Target, a transcriptional regulator from Cupriavidus: MNTPLNQSALASAVDALGGLSKAATALNVTTNRLANWLKRGVPAERCPDIEAATGVPCEVLRPDVNWQVLRRIPTHVHSNGELQQSVVSGDER

Starting nanobody: EVQLVESGGGLVQPGGSLRLSCAASGYTVSTSNNGWYRQAPGKGREFVAAILRDGSTYYADSVKGRFTISRDNSKNTVYLQMNSLRAEDTAVYYCAAYVKRGRLKPYWGQGTQVTVSS

Backbone model:
């Protein structure tokens, strides 16, 4: 039996996005697929997109995946808290 | 502007305790997902703990039971209480937050050094 993924973290993210329908739109998936993810877990390849949309870390969504090997380390942090390489620094400036 | 400033690092013996603080400005910590990461020399960044905006907490298996993430909304600060420290906990610890600035954007502090050594 597979270890359940952290479904409560995804559910919290769905709620923060305004519910299943709005979250499905924000994540560019069908409501049926998102509902299946809530029951069965998130595919590992979608975790970065979900993190970008919701702020829920990949390591929380899929703790069974070795994200340290897959992630780039922070190379440089500007004095305003923005990173140069490993994080998209879209801002309002 | 969003800023995160870590403090509370230092040198501690194995079995000791430290509390890290992440003072946030430019956003309210309770409206965002906040977390702690660490990076040891020569290694990639490692997730440590997260506190989501609904208050739920999550931990890496390597720290579960020893570390506690929390926040104090009146001080706009996120904490990491580290107990039963081990040599393998030695790293630079970074706090991070996802904050909505138009789009949702990640922000990181400059890091604070924790060294666990006899």
């Amino acid at each position: 039996m597979n270890t359940p993924l952290n479904q409560s973290a995804l559910a919290s993210a769905v709620d923060a996005l305004g519910g299943l329908s709005k979250a499905a739109t924000a994540l560019n998936v069908t409501t049926n697929r998102l509902a299946n993810w809530l029951k069965r877990g998130v595919p590992a390849e979608r975790c970065p997109d979900i993190e970008a949309a919701t702020g829920v870390p990949c390591e929380v969504l899929r703790p069974d995946v070795n994200w340290q090997v897959l992630r780039r380390i922070p190379t440089h942090v500007h004095s305003n808290g923005e990173l140069q390489q490993s994080v998209v620094s879209g801002d309002e400036r | 502007e969003v800023q995160l400033v870590e403090s509370g690092g230092g040198l501690v013996q194995p079995g000791g305790s430290l509390r890290l603080s992440c003072a946030a400005s430019g956003y309210t910590v309770s409206t965002s997902n906040n977390g702690w990461y660490r990076q040891a020399p020569g290694k990639g960044r490692e997730f440590v703990a997260a506190i989501l905006r609904d208050g739920s907490t999550y931990y890496a298996d390597s720290v579960k039971g020893r570390f506690t993430i929390s926040r104090d909304n009146s001080k706009n600060t996120v904490y990491l209480q580290m107990n039963s420290l081990r040599a393998e906990d030695t790293a630079v610890y970074y706090c991070a937050a996802y904050v909505k600035r138009g789009r949702l954007k990640p922000y990181w502090g400059q890091g604070t050094q924790v060294t666990v050594s006899s």

The site ran from the target's helical A9, S12 and A16 across its E51 to V60 stretch, which includes a loop at G55, V56 and P57, and out toward Q68. Every structure and outcome here was a model's prediction, not a lab measurement. Mutations were all in the binder, and numbering is sequential along each chain, with no antibody scheme.

The first variant combined D54T and Y58F in CDR2. D54 had hydrogen-bonded to target S12, and Y58 had rested on target A9 and V60. Predicted affinity fell sharply, leaving the start as the running best. T54 only grazed S12, F58 kept the ring's contacts and added target L5, and binder L52 left A9. The lost hydrogen bond was a plausible cause, though the missing tyrosine hydroxyl could also have mattered.

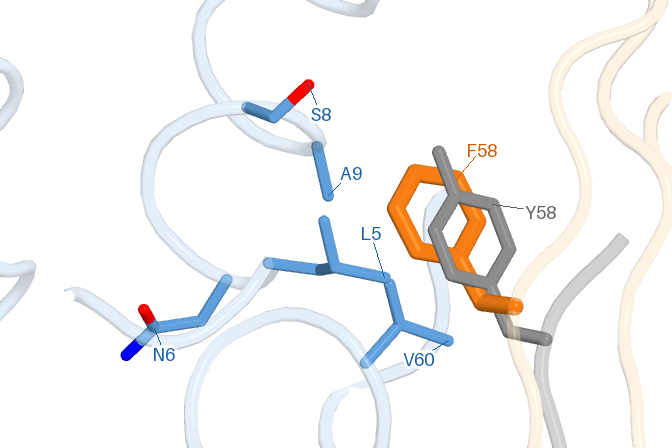
Y58F near target L5, A9 and V60, with the old side chain gray, the new one orange and target residues blue. Here and below, any dashes link polar atoms that lie close in one sampled model; only those that persist from model to model count as bonds in the text.

Next came Y58T, L104N and K105H. Y58 had covered target A9 and V60; in CDR3, L104 had touched target T54, and K105 had no stable partner. All told, the variant was predicted to bind far more weakly. It could not be placed reliably, perhaps because small polar residues had replaced hydrophobic packing in both loops.

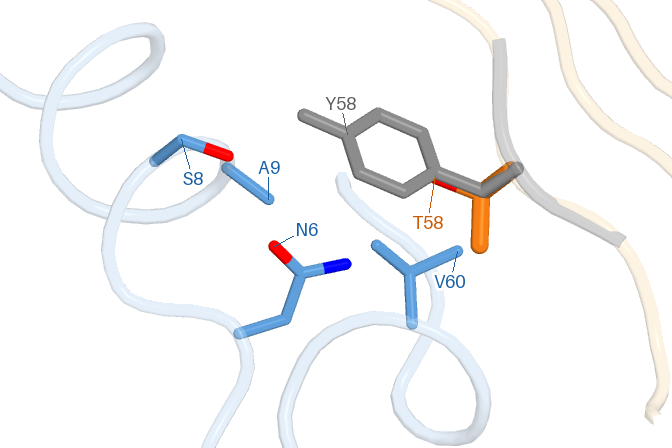
Y58T laid onto the earlier pose, near target A9 and V60.

R53W and P106Q replaced a CDR2 arginine lying against target A16 and a CDR3 proline with no lasting contact. The computed verdict was essentially unchanged binding, and the start remained the running best. W53 still touched only A16, and Q106 brushed target E51, so the indole had apparently found little extra surface.

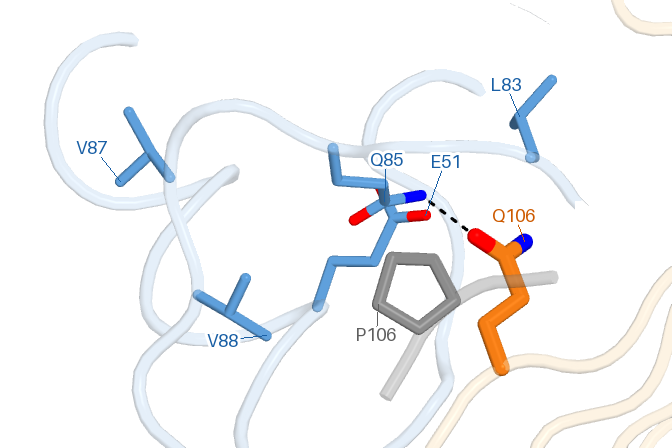
P106Q near target E51, L83 and Q85.

R53T, Y98R and K105T followed. R53 had touched target A16, K105 had been free, and CDR3's Y98 had lain on target E51 and G55, hydrogen-bonding to E51. Predicted affinity dropped steeply. No dependable pose emerged, so contacts could not explain the loss.

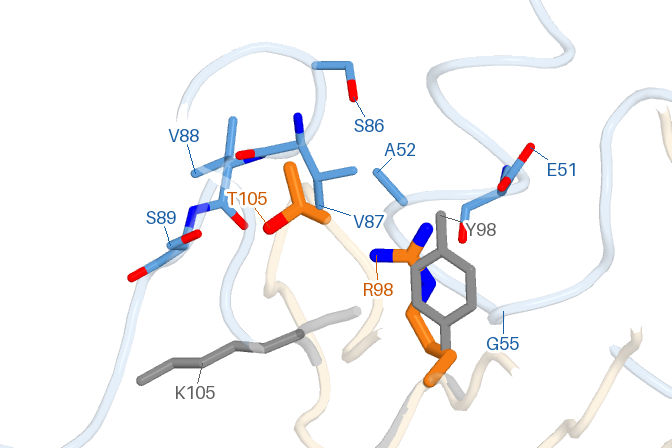
Y98R and K105T laid onto the earlier pose, near target E51, G55 and V87.

Another variant joined N33V to Y98R and K105T. In CDR1, N33 had hydrogen-bonded to the backbone of target T54 and G55; Y98 had engaged target E51 and G55, and K105 nothing steadily. Overall, modelled binding was weaker than the start's. V33 touched G55 without hydrogen bonds, R98 formed a salt bridge with E51, and binder R53 reached the T54 backbone, while binder L52 and L104 lost their packing. The new polar contacts seemingly did not repay those losses.

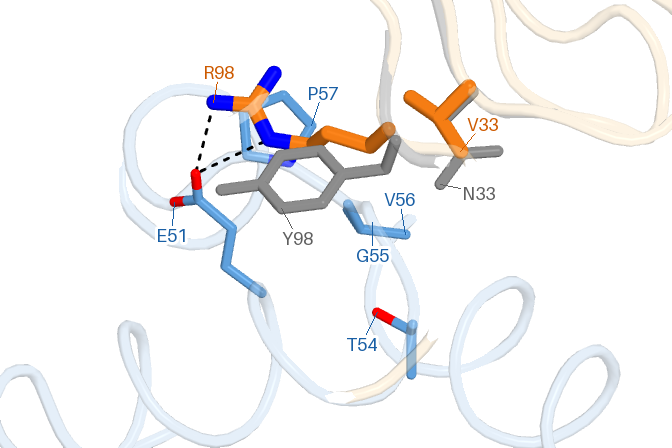
Y98R and N33V near target E51, T54 and G55, with the old binder laid onto the new pose.

N33T was then combined with R53W and P106Q. N33 had bonded to the target's T54 and G55 backbone, R53 had met target A16, and P106 had lacked a partner. The predicted verdict was improved binding, and all three mutations entered the running best. T33 kept the G55 hydrogen bond, W53 now spread over target S12, A13, A16 and V56, and Q106 skimmed target E51. Since the other two mutations together had been neutral, N33T made the difference in this background, possibly by permitting a pose that seated the indole against the helix's small side chains.

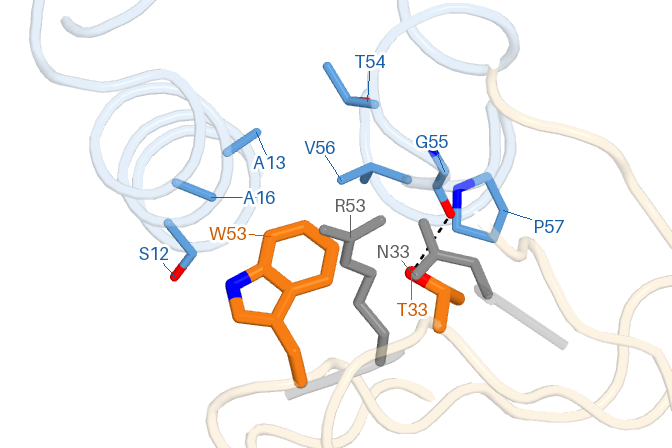
N33T and R53W near target S12, A13, A16, G55 and V56.

W53S and Y58V changed the indole on that helix and the ring over target A9 and V60. Predicted affinity went far below the running best's. The model found no trustworthy placement; the shorter side chains probably could not cover what the aromatics had.

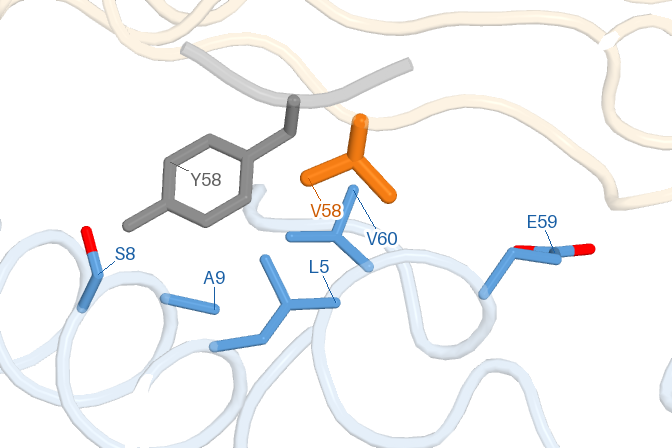
Y58V near target L5, A9 and V60.

W53T and Y98N altered the same indole and the tyrosine on target E51 and G55. Taken together, they were expected to weaken binding greatly. T53 retained only target A16, N98 bonded to the E51 backbone and touched target T54, and binder L104 lost its packing. A hydrogen bond apparently could not stand in for broad aromatic surfaces.

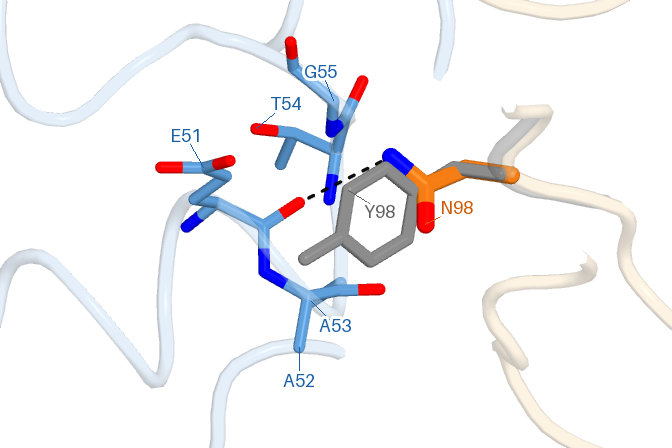
Y98N near target E51, T54 and G55, with the old binder laid onto the new pose.

Y98W and L104I both lay in CDR3, where Y98 had engaged target E51 and G55, and L104 target T54. The modelled verdict was better binding, and both were carried forward. W98 preserved the E51 hydrogen bond and extended to target P57, while I104 covered target A52, T54 and G55. Binder framework residue Y37 gained a hydrogen bond to target E59, and a like-charge approach between binder R45 and target R71 disappeared. Fuller coverage of the loop likely helped, though neither mutation was tested alone.

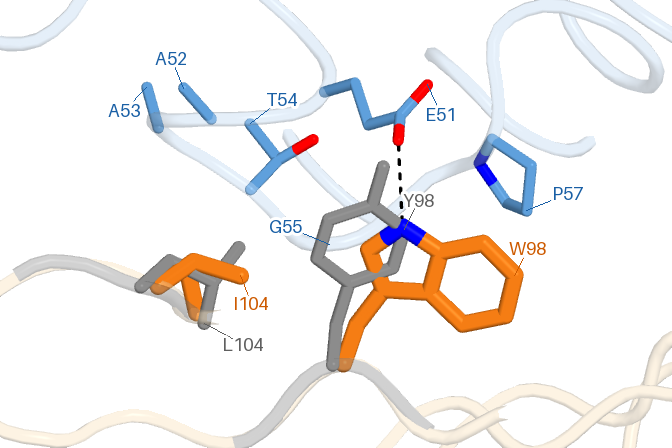
L104I and Y98W near target E51, A52, T54 and P57, with the old binder laid onto the new pose.

T33L and I104V came next. T33 had bonded to the target's G55 backbone and touched P57; I104 had spanned target A52, T54 and G55. Computed affinity went down markedly. L33 lay on target G55 and V56, and V104 touched only target A53. In the shifted pose, binder W98 and Y37 lost their hydrogen bonds. Leucine's side chain cannot bond to backbone, which may have unsettled the arrangement.

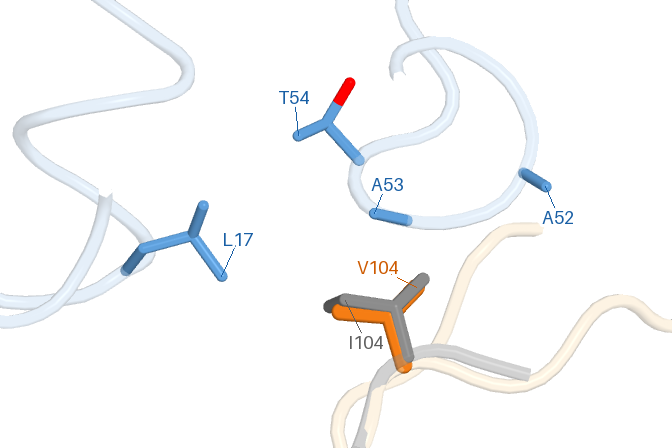
I104V near target A52, A53 and T54, with the old binder laid onto the new pose.

S56N and K100R replaced a CDR2 serine grazing target S12 and a CDR3 lysine without a steady contact. All told, the variant was predicted to bind more strongly, and it became the running best. N56 remained peripheral, but R100 hydrogen-bonded to the backbone of target A53. Binder Y37 and R45 engaged target R71, while binder G44 lost its bond to target Q68. Arginine suits exposed carbonyls near a helix end, making K100R the likelier, though unisolated, contributor.

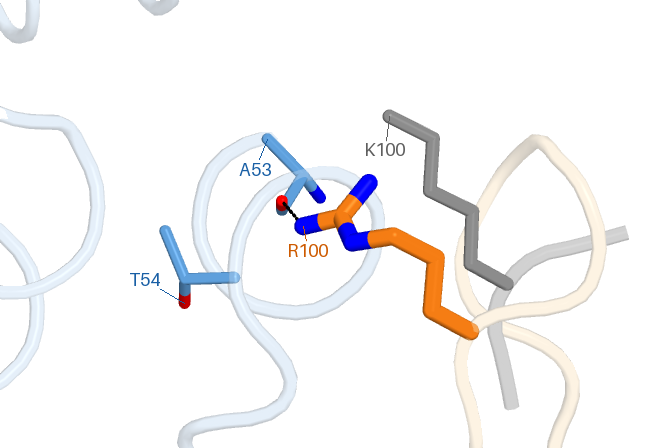
K100R near target A53 and T54.

Y58G and I104V changed the residues covering target A9 and V60, and target A52, T54 and G55, respectively. The computed verdict was reduced binding. G58 scarcely reached V60, V104 held only T54, and binder W53 slipped off target A13. Both mutations removed nonpolar surface, the probable cost.

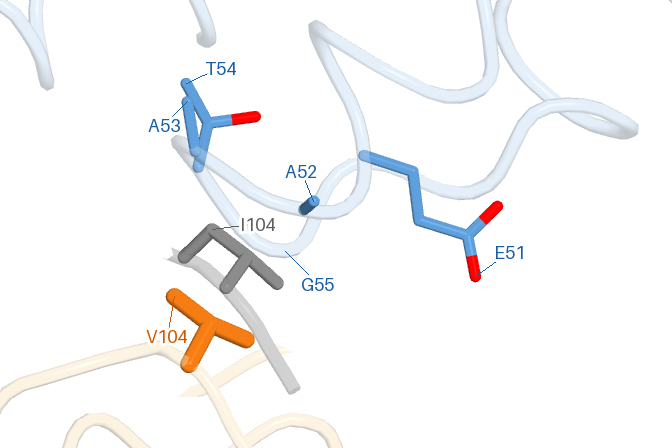
I104V near target A52, T54 and G55.

L52Y was paired with R100A. In CDR2, L52 had rested on target A9, while R100 had bonded to the target's A53 backbone. Predicted affinity fell a long way. With no credible pose, crowding by the tyrosine and loss of the arginine's bond remained guesses.

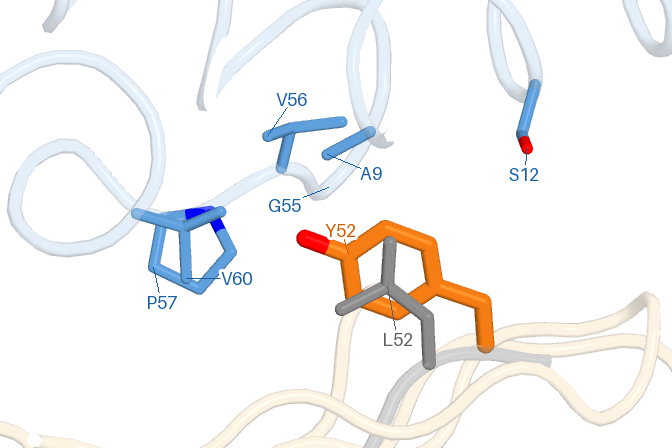
L52Y near target A9, S12 and V56.

L52I and R100T revisited those contacts with target A9 and A53. On balance, the variant was modelled as binding much more weakly. I52 left A9 and just brushed target S12, and T100 found no stable partner. Leucine's shape and arginine's reach may both have mattered.

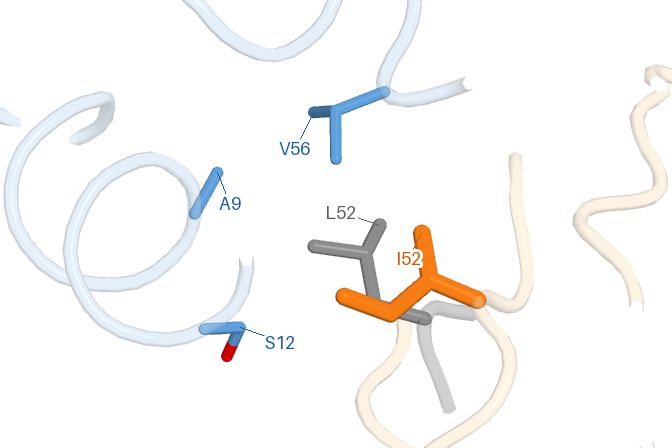
L52I near target A9, S12 and V56.

D54T, R100I and K105A replaced the hydrogen-bond partners of target S12 and A53, plus an unengaged lysine. The predicted verdict was greatly reduced binding. None of the new residues held a contact, and binder R45 and L52 lost packing, although binder G44 regained target Q68. Losing the S12 and A53 bonds was the likely reason.

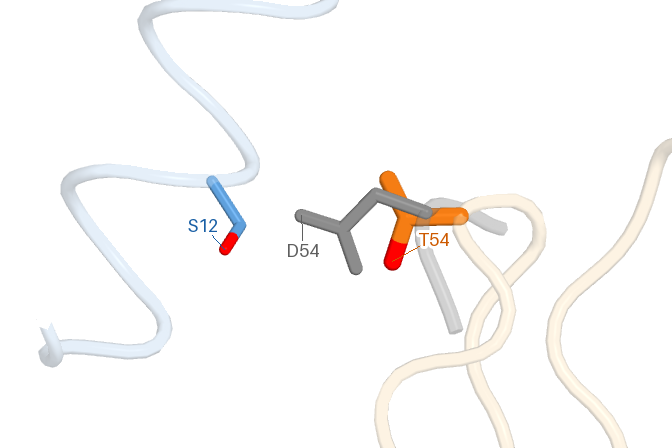
D54T near target S12.

Y58V and I104Y exchanged the ring on target A9 and V60 and the isoleucine on target A52, T54 and G55. Predicted affinity went down, and the running best stood. V58 touched target L5 and V60 but not A9. Y104 covered target A52 through G55 and made a backbone hydrogen bond with A52, and binder R103 formed a salt bridge with target D49. However, binder R100 lost its bond to target A53; this and the missing ring at 58 may have outweighed the gains.

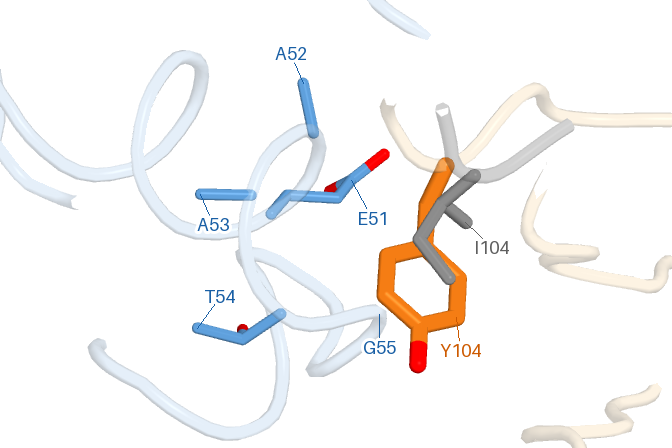
I104Y near target A52, A53, T54 and G55.

The best design overall carried N33T, R53W, S56N, Y98W, K100R, L104I and P106Q. It had a confidently modelled interface and was predicted to bind far better than the start.

Final sequence: EVQLVESGGGLVQPGGSLRLSCAASGYTVSTSTNGWYRQAPGKGREFVAAILWDGNTYYADSVKGRFTISRDNSKNTVYLQMNSLRAEDTAVYYCAAWVRRGRIKQYWGQGTQVTVSS

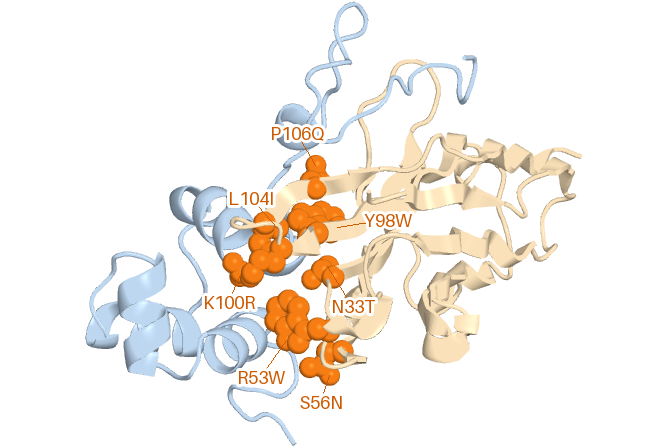
The final complex, with the target pale blue, the binder pale orange and side chains that differ from the start as orange spheres.

The predictions favored broad side chains over this target's small residues: binder W53 on the helix around target A13, binder L52 and Y58 on target A9, and binder W98 and I104 along target E51 to P57. They also favored well-placed hydrogen bonds, from binder T33 and R100 to the target's backbone, D54 to target S12, W98 to target E51, and framework Y37 to target E59 and R71. Binder positions 56, 105 and 106 made little contact.

Because mutations came in groups, the cautions for single positions are inferences. The predictions argued against shrinking the aromatics at binder positions 53, 58 and 98, putting purely hydrophobic residues at 33, replacing L52, D54 or R100, or trimming I104 to valine. Variants that gained a salt bridge while giving up existing packing and backbone hydrogen bonds were also disfavored.